A nanobody against gluconolactonase, substitution by substitution

We start with a nanobody that rests its CDR1 and CDR2 against a surface loop of Zymomonas mobilis gluconolactonase, while CDR3 reaches into a neighbouring acidic patch. Every structure and outcome we discuss is computed, and nothing has been measured.

Here is the target: NGSTIGKITKFSPRLDAILDVSTPIEVIASDIQWSEGPVWVKNGNFLLFSDPPANIMRKWTPDAGVSIFLKPSGHAEPIPAGQFREPGSNGMKVGPDGKIWVADSGTRAIMKVDPVTRQRSVVVDNYKGKRFNSPNDLFFSKSGAVYFTDPPYGLTNLDESDIKEMNYNGVFRLSPDGRLDLIEAGLSRPNGLALSPDETKLYVSNSDRASPNIWVYSLDSNGLPTSRTLLRNFRKEYFDQGLAGLPDGMNIDKQGNLFASAPGGIYIFAPDGECLGLISGNPGQPLSNCCFGEKGQTLFISASHNVVRVRTKTFG

And here is the starting design: QVQLQESGGGLVQPGSSLRLSCAASGFTFSNYWMHWVRQAPGKGPEWVSVISYSGSDTNYATSVKGRFSISRDNPSKTLYLQMNSLRPEDSAVYYCARESGYDRYESGSYYFDYRGQGTQVTVSS

The two are predicted to dock like this:
Amino acid sequence: NGSTIGKITKFSPRLDAILDVSTPIEVIASDIQWSEGPVWVKNGNFLLFSDPPANIMRKWTPDAGVSIFLKPSGHAEPIPAGQFREPGSNGMKVGPDGKIWVADSGTRAIMKVDPVTRQRSVVVDNYKGKRFNSPNDLFFSKSGAVYFTDPPYGLTNLDESDIKEMNYNGVFRLSPDGRLDLIEAGLSRPNGLALSPDETKLYVSNSDRASPNIWVYSLDSNGLPTSRTLLRNFRKEYFDQGLAGLPDGMNIDKQGNLFASAPGGIYIFAPDGECLGLISGNPGQPLSNCCFGEKGQTLFISASHNVVRVRTKTFG
Amino acid sequence: QVQLQESGGGLVQPGSSLRLSCAASGFTFSNYWMHWVRQAPGKGPEWVSVISYSGSDTNYATSVKGRFSISRDNPSKTLYLQMNSLRPEDSAVYYCARESGYDRYESGSYYFDYRGQGTQVTVSS
Repeated sequence: NGSTIGKITKFSPRLDAILDVSTPIEVIASDIQWSEGPVWVKNGNFLLFSDPPANIMRKWTPDAGVSIFLKPSGHAEPIPAGQFREPGSNGMKVGPDGKIWVADSGTRAIMKVDPVTRQRSVVVDNYKGKRFNSPNDLFFSKSGAVYFTDPPYGLTNLDESDIKEMNYNGVFRLSPDGRLDLIEAGLSRPNGLALSPDETKLYVSNSDRASPNIWVYSLDSNGLPTSRTLLRNFRKEYFDQGLAGLPDGMNIDKQGNLFASAPGGIYIFAPDGECLGLISGNPGQPLSNCCFGEKGQTLFISASHNVVRVRTKTFG
Repeated sequence: QVQLQESGGGLVQPGSSLRLSCAASGFTFSNYWMHWVRQAPGKGPEWVSVISYSGSDTNYATSVKGRFSISRDNPSKTLYLQMNSLRPEDSAVYYCARESGYDRYESGSYYFDYRGQGTQVTVSS
């Protein structure tokens, strides 16, 4: 047995269908500068995750542990002095083409990575002639459309970066035929996102401590937002309780339960919005993102210097 | 009580090398990521380098990459910084620091809960 961290807190008996609170939170990787953006690659049975400040994409398997998959994972070296806080890749998903699609903060693009050859190519790097800020996370629809967020976290000085070309931090939708829509421009720090299984809802986190919210957008039949409502504000957790983190990455299971990073850990919300439970790291340890893997009943979680896993009863 | 004691600084000519040491006591050294931070007169602190728990992973500020090398010896509870090809702009007080956190959302800066008294490095003719 490797080490374990943290704890699981039950807020509702409905959590019992999702996971057992006594389930260990197992450390599977250590010595990571900062773990982010885990993705399970089913074809080959391995986990990839990003180390954005290190500019490395890392691979984990149970038998070999952690190895380097790509270095650099993002911006080519040498990194221009003073321009990037996080030159590496961040959020990742396996696309409908079987390739790893990457919110690449340092390259300032959505990229594809061939999982066999490890070759990288640009999917999209601008909107109406202006370069993206530093894409952070992404999520696919069943039709192959991709939603992604474009906060300034990769850029030195954030919104005040000398190289930032957009005067907003966008949420975008790229359709399978290549049409790119800006679907939300008003969030200060759009970060993680996920679609409900019926694709009637888009969840988007805002990582701003002044407005640490998870929003729910209603989507029309074209996958475009028509309205939004607040799922949860985390000011109390951040300011009053001093819990580590801000709303960040998220994922969703087949029943529509949302697993969302926020101050304190990964919160689990039912489709009706009830908060069922919380997976926490050690005190002061943020849990920034998560993905389902293996046969769908393992939740992998990026936990600062660690990557951890939790067995679930639900399927991702 | 946590203690960090830097040594190995001095006055050297441009192009010289120095090796800094940091002796740690009062905590389980191998449980912490460790850093070097420097501060020149009239300037704020500047992050220099980081090393993982085991020493297997390192990173450097762009201003020193290729010239500086961080290492650690966990049995002796000692952190090192090998500084090669020193330049006048490397002149600073160098501190070893124990990481307590990282602010990814705002400053992009590491938090340190302890640092030593520092060791002076002066590069001049």

We number sequentially along each chain, without an antibody scheme. The binder's Trp33 lies against target Asp31, Ile32, Gln33 and His305, and its Ser52 and Ser54 hydrogen-bond to that same aspartate. In CDR3, Arg104 forms salt bridges with target Glu36 and Glu86, while Tyr105 hydrogen-bonds to target Asp248.

For our first substitution, Y53N in CDR2, the model predicts impaired binding. Binder Tyr53 leans on target Asp31 and His305, and its backbone hydrogen-bonds to the aspartate. With asparagine, no reliable pose emerges, so we cannot trace the loss to a particular contact. We keep the starting design.

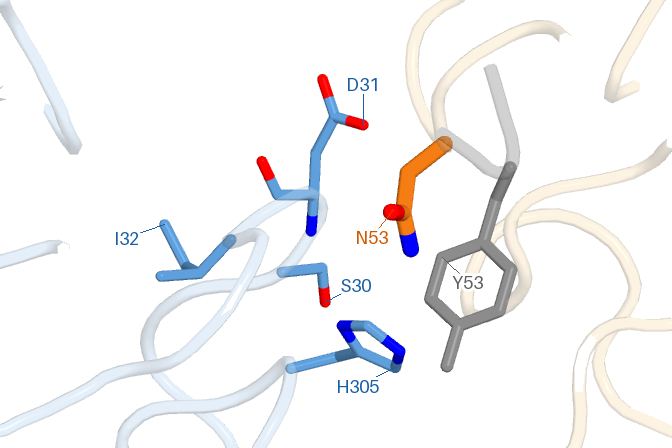
Y53N near target Ser30, Asp31, Ile32 and His305, with the old side chain gray, the new one orange and target residues blue. Throughout, dashed lines are the polar contacts of just the one model drawn; a bond that most other predictions lack is treated as absent in the text.

For the W33T and E99Q design, predicted binding strength shrinks sharply. Threonine replaces the broad ring covering the target's Asp31 loop, and glutamine replaces the CDR3 glutamate that hydrogen-bonds to target His305. The model cannot place this binder with confidence. Lost packing is plausible, but either substitution could be responsible, and neither stays.

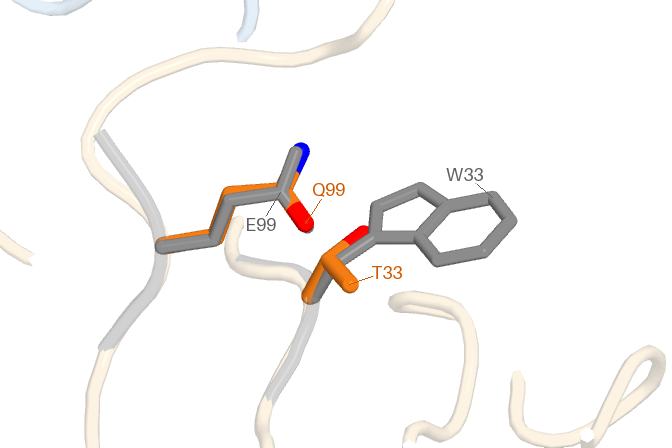
W33T and E99Q, with the old binder laid onto the new pose and no target residue close enough to draw.

Following D57S and T62Y, the binder is expected to bind far more strongly. In CDR2, Asp57 has a salt bridge to target Arg58 but also sits near the negative charge of target Asp51. Serine gives up both and hydrogen-bonds to the backbone of target Asp31. Framework position 62 merely goes from grazing target Ala81 to grazing Ile79. Relief of repulsion may well contribute, though the substitutions come together. This becomes the running best.

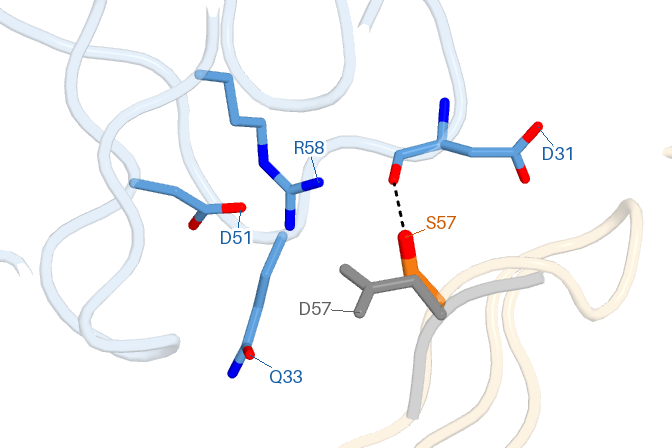
D57S with target Asp31, Gln33, Asp51 and Arg58.

If S54R, E99N and Y102I go ahead, the running best remains much the better binder in the model. Binder Ser54 hydrogen-bonds to target Asp31, whereas arginine only brushes target Pro53. The new Asn99 still reaches target His305, through a backbone hydrogen bond, and Ile102 still meets target Trp34. But the pose shifts, and binder Trp33 comes away from target Asp31, Ile32 and Gln33, which may explain the cost. We discard the set.

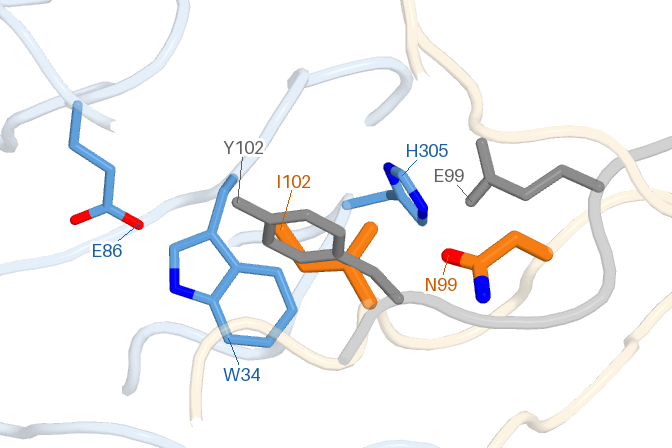
Y102I and E99N with target Trp34, Glu86 and His305.

The model's answer for S52I, Y102W and S107E is severely impaired binding. Isoleucine lacks the hydroxyl that binder Ser52 offers target Asp31, tryptophan enlarges the ring against target Trp34, and glutamate adds charge where serine skims target Arg85. Without a dependable pose we cannot separate these effects, and the running best stands.

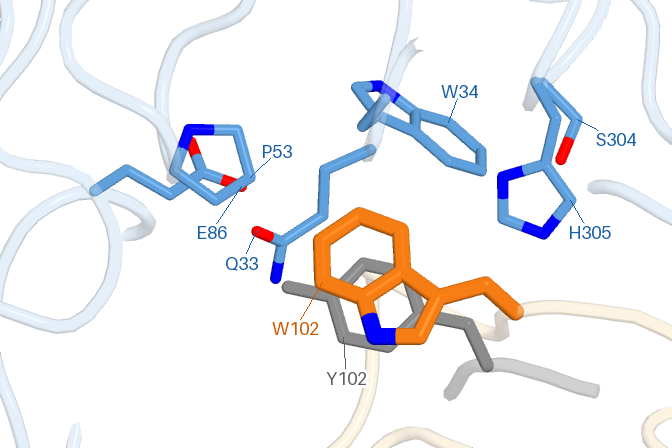
Y102W among target residues including Gln33, Trp34, Glu86 and His305.

For the design with N31S, V50I, Y62I and Y111T, computed binding strength grows. Binder Ile50 settles against target Gln33, which valine hardly reaches, and Ile62 nestles against target Ile79 and Ala81, a natural match for an aliphatic side chain. Binder positions 31 and 111 make no lasting contact before or after. Elsewhere, the binder gains packing from Tyr53 to target Ser30 and from Glu99 to target His305, plus a hydrogen bond from Tyr102 to target Glu86. A closer fit probably helps, and we carry all four forward.

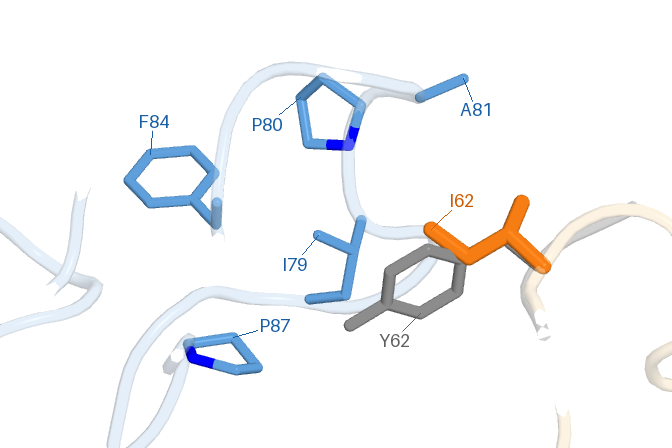
Y62I with target Ile79, Pro80, Ala81, Phe84 and Pro87.

Following the reversal S31N, the binder is predicted to bind about as strongly as before. Neither residue at this CDR1 position steadily touches the target. The newly gained contacts with target Ser30 and Glu86 disappear, suggesting that they matter little. The running best keeps its serine.

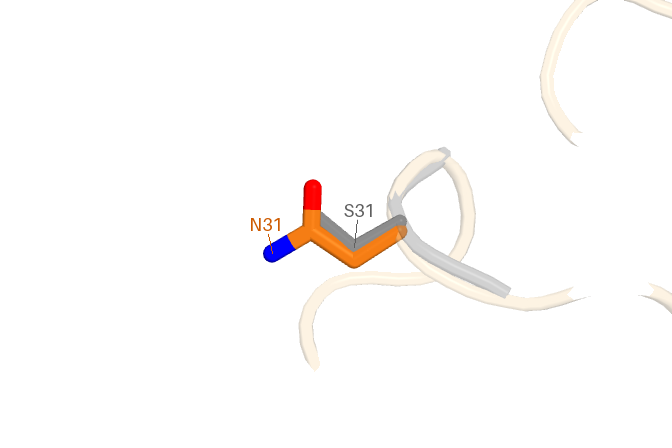
S31N, with no target residue near enough to draw.

If we make R104T, the running best is the stronger predicted binder by a wide margin. Binder Arg104 lies against target Trp34, forms salt bridges with Glu36, Glu86 and Asp248, and makes a backbone hydrogen bond to Arg85. Short, neutral threonine only grazes target Arg85, Tyr153 and Leu246. Its neighbour Tyr105 also leaves target Tyr153 and Ser207 for Arg209. Since this substitution comes alone, we can reasonably infer that the acidic patch favors a long, positive side chain. Arginine stays.

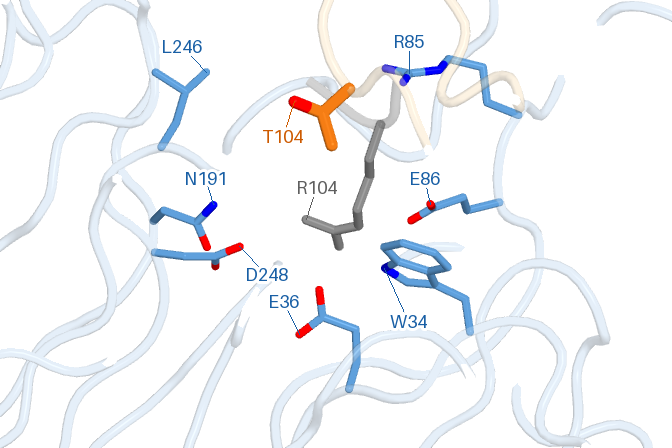
R104T among target residues including Trp34, Glu36, Glu86 and Asp248.

For W33Y and I62T, the model reports greatly impaired binding. Binder Tyr33 still touches target Asp31 and His305 and hydrogen-bonds to the backbone of Ile32, but lacks tryptophan's packing against Ile32 and Gln33. Binder Thr62 loses target Ile79 and scarcely reaches Ala81, and the bond from binder Ser57 to the target backbone goes too. Either substitution could be costly on this evidence, and we take neither.

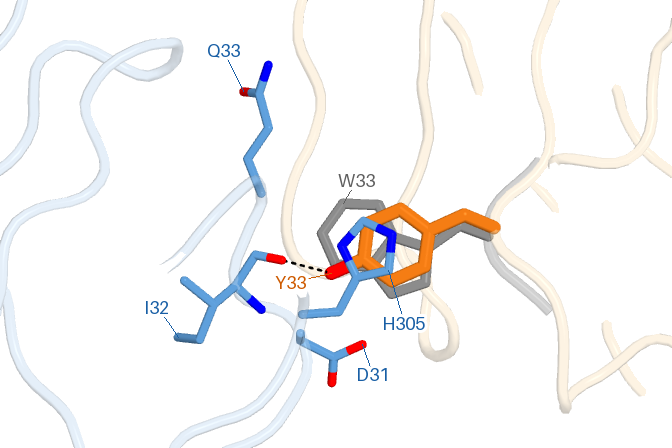
W33Y with target Asp31, Ile32, Gln33 and His305.

For the I62T and E106L design, predicted binding strength holds about level. Threonine again gives up the packing against target Ile79 and Ala81. In CDR3, leucine keeps glutamate's contact with target Arg209 while removing a negative charge near target Asp208. Unless these effects cancel, both are tolerated, which points toward W33Y as the main cost in the previous design. The running best is unchanged.

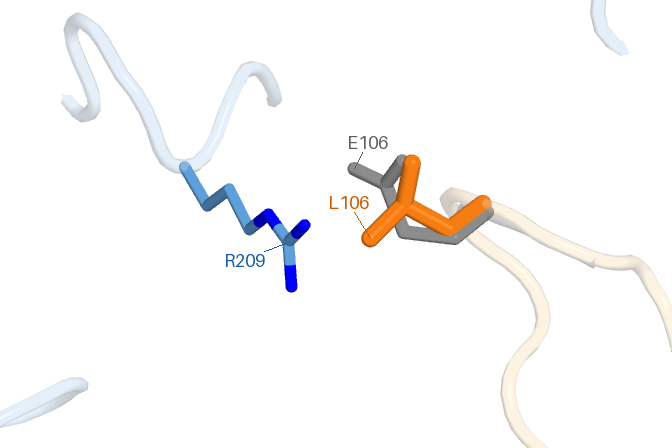
E106L beside target Arg209.

Following S31N and Y53R, the modelled binder holds the target slightly more strongly. Binder position 31 still has no steady contact. Arg53 only skims target Asp31, losing tyrosine's backbone hydrogen bond there and its contact with target Ser30, while binder Glu99 loses its packing against target His305. S31N alone made little difference, so arginine is the likelier contributor, but the contacts do not explain the gain. Both enter the running best.

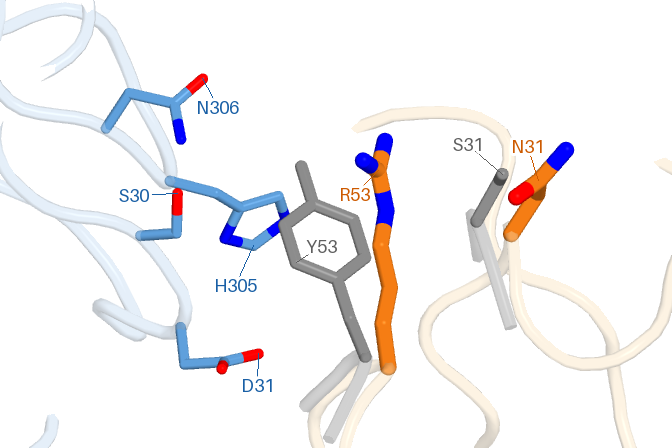
Y53R and S31N with target Ser30, Asp31, His305 and Asn306.

If W33K and S52K go ahead, the running best is expected to remain far ahead. Lysines might seem attractive near target Asp31, but they replace the ring and the small hydroxyl already engaging it, and no trustworthy pose results. Perhaps charge cannot stand in for shape here. We drop both.

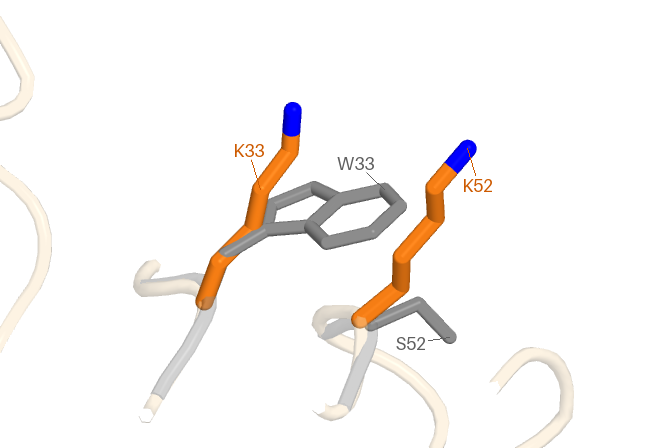
W33K and S52K, with the old binder laid onto the new pose and no target residue within drawing distance.

For N31S, I62T and G101T, the model gives essentially unaltered binding. Binder positions 31 and 101 make no persistent contact either way, and Thr62 loosens the fit against target Ile79 and Ala81. Binder Tyr102 loses its hydrogen bond to target Glu86, and binder Arg104 stops packing against target Glu36 but keeps its salt bridges. Position 62 again looks forgiving, and we retain the running best.

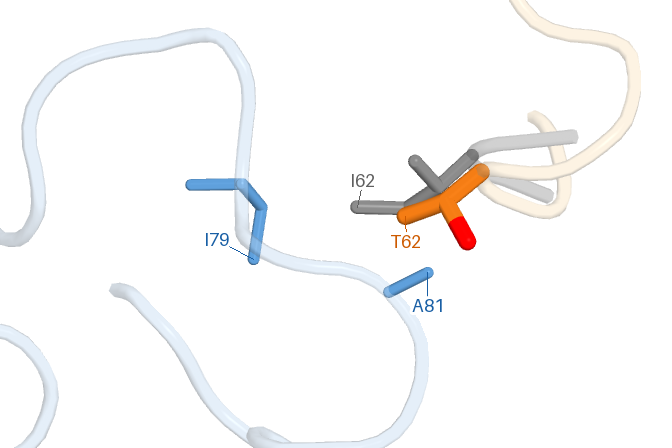
I62T with target Ile79 and Ala81.

For the W33N, S56Y and Y110F design, computed binding strength falls steeply. Beforehand, binder Trp33, Ser56 and Tyr110 all engage the target loop from Asp31 to Gln33, the latter two through hydrogen bonds. Afterward the nanobody sits differently: its Asn33 bonds to target Asp208, its Tyr56 brushes Ser211, and its Phe110 lies against Arg209, Tyr238 and Phe239. These contacts apparently cannot replace the hold on the loop, and we leave the substitutions behind.

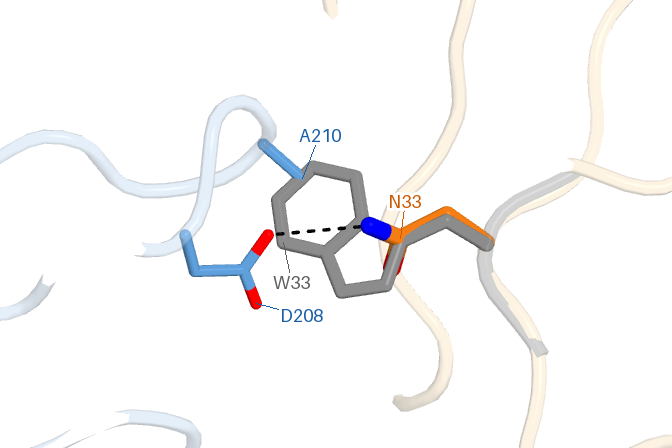
W33N with target Asp208 and Ala210, the old binder laid onto the new pose.

The best design overall is therefore the one obtained with S31N and Y53R. It differs from the start by V50I, Y53R, D57S, T62I and Y111T, has a confidently modelled interface, and is predicted to bind far better.

Its sequence is: QVQLQESGGGLVQPGSSLRLSCAASGFTFSNYWMHWVRQAPGKGPEWVSIISRSGSSTNYAISVKGRFSISRDNPSKTLYLQMNSLRPEDSAVYYCARESGYDRYESGSYTFDYRGQGTQVTVSS

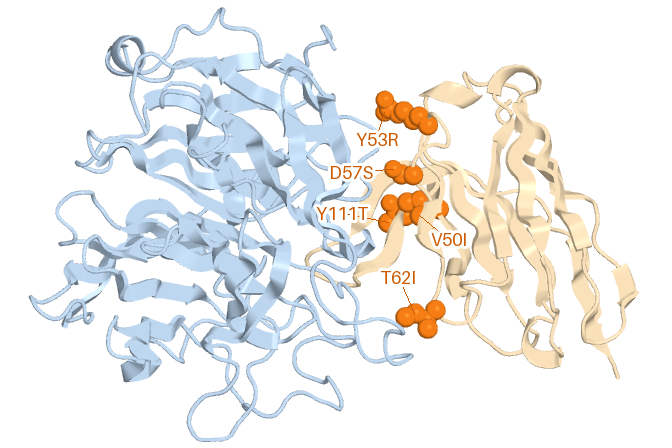
The final complex, with the target pale blue, the binder pale orange and side chains that differ from the start as orange spheres.

So what does this target want? At its Asp31 loop, the predictions favor the binder's broad Trp33 ring, supported by small hydrogen-bonding serines at 52, 54, 56 and 57, with Ile50, Asn59 and Tyr110 meeting target Gln33. At its acidic patch, they favor the long, positive Arg104, flanked by aromatic Tyr102 and Tyr105. Of these, only the arginine is tested alone; the rest we infer from contacts and combined substitutions. Binder Ile62 suits the hydrophobic spot at target Ile79, though threonine seems tolerated, and binder position 31 accepts either serine or asparagine. The predictions argue against replacing binder Trp33 or Arg104, against asparagine at 53 and, more tentatively, against bulky residues in the serine cluster or a negative charge at 57.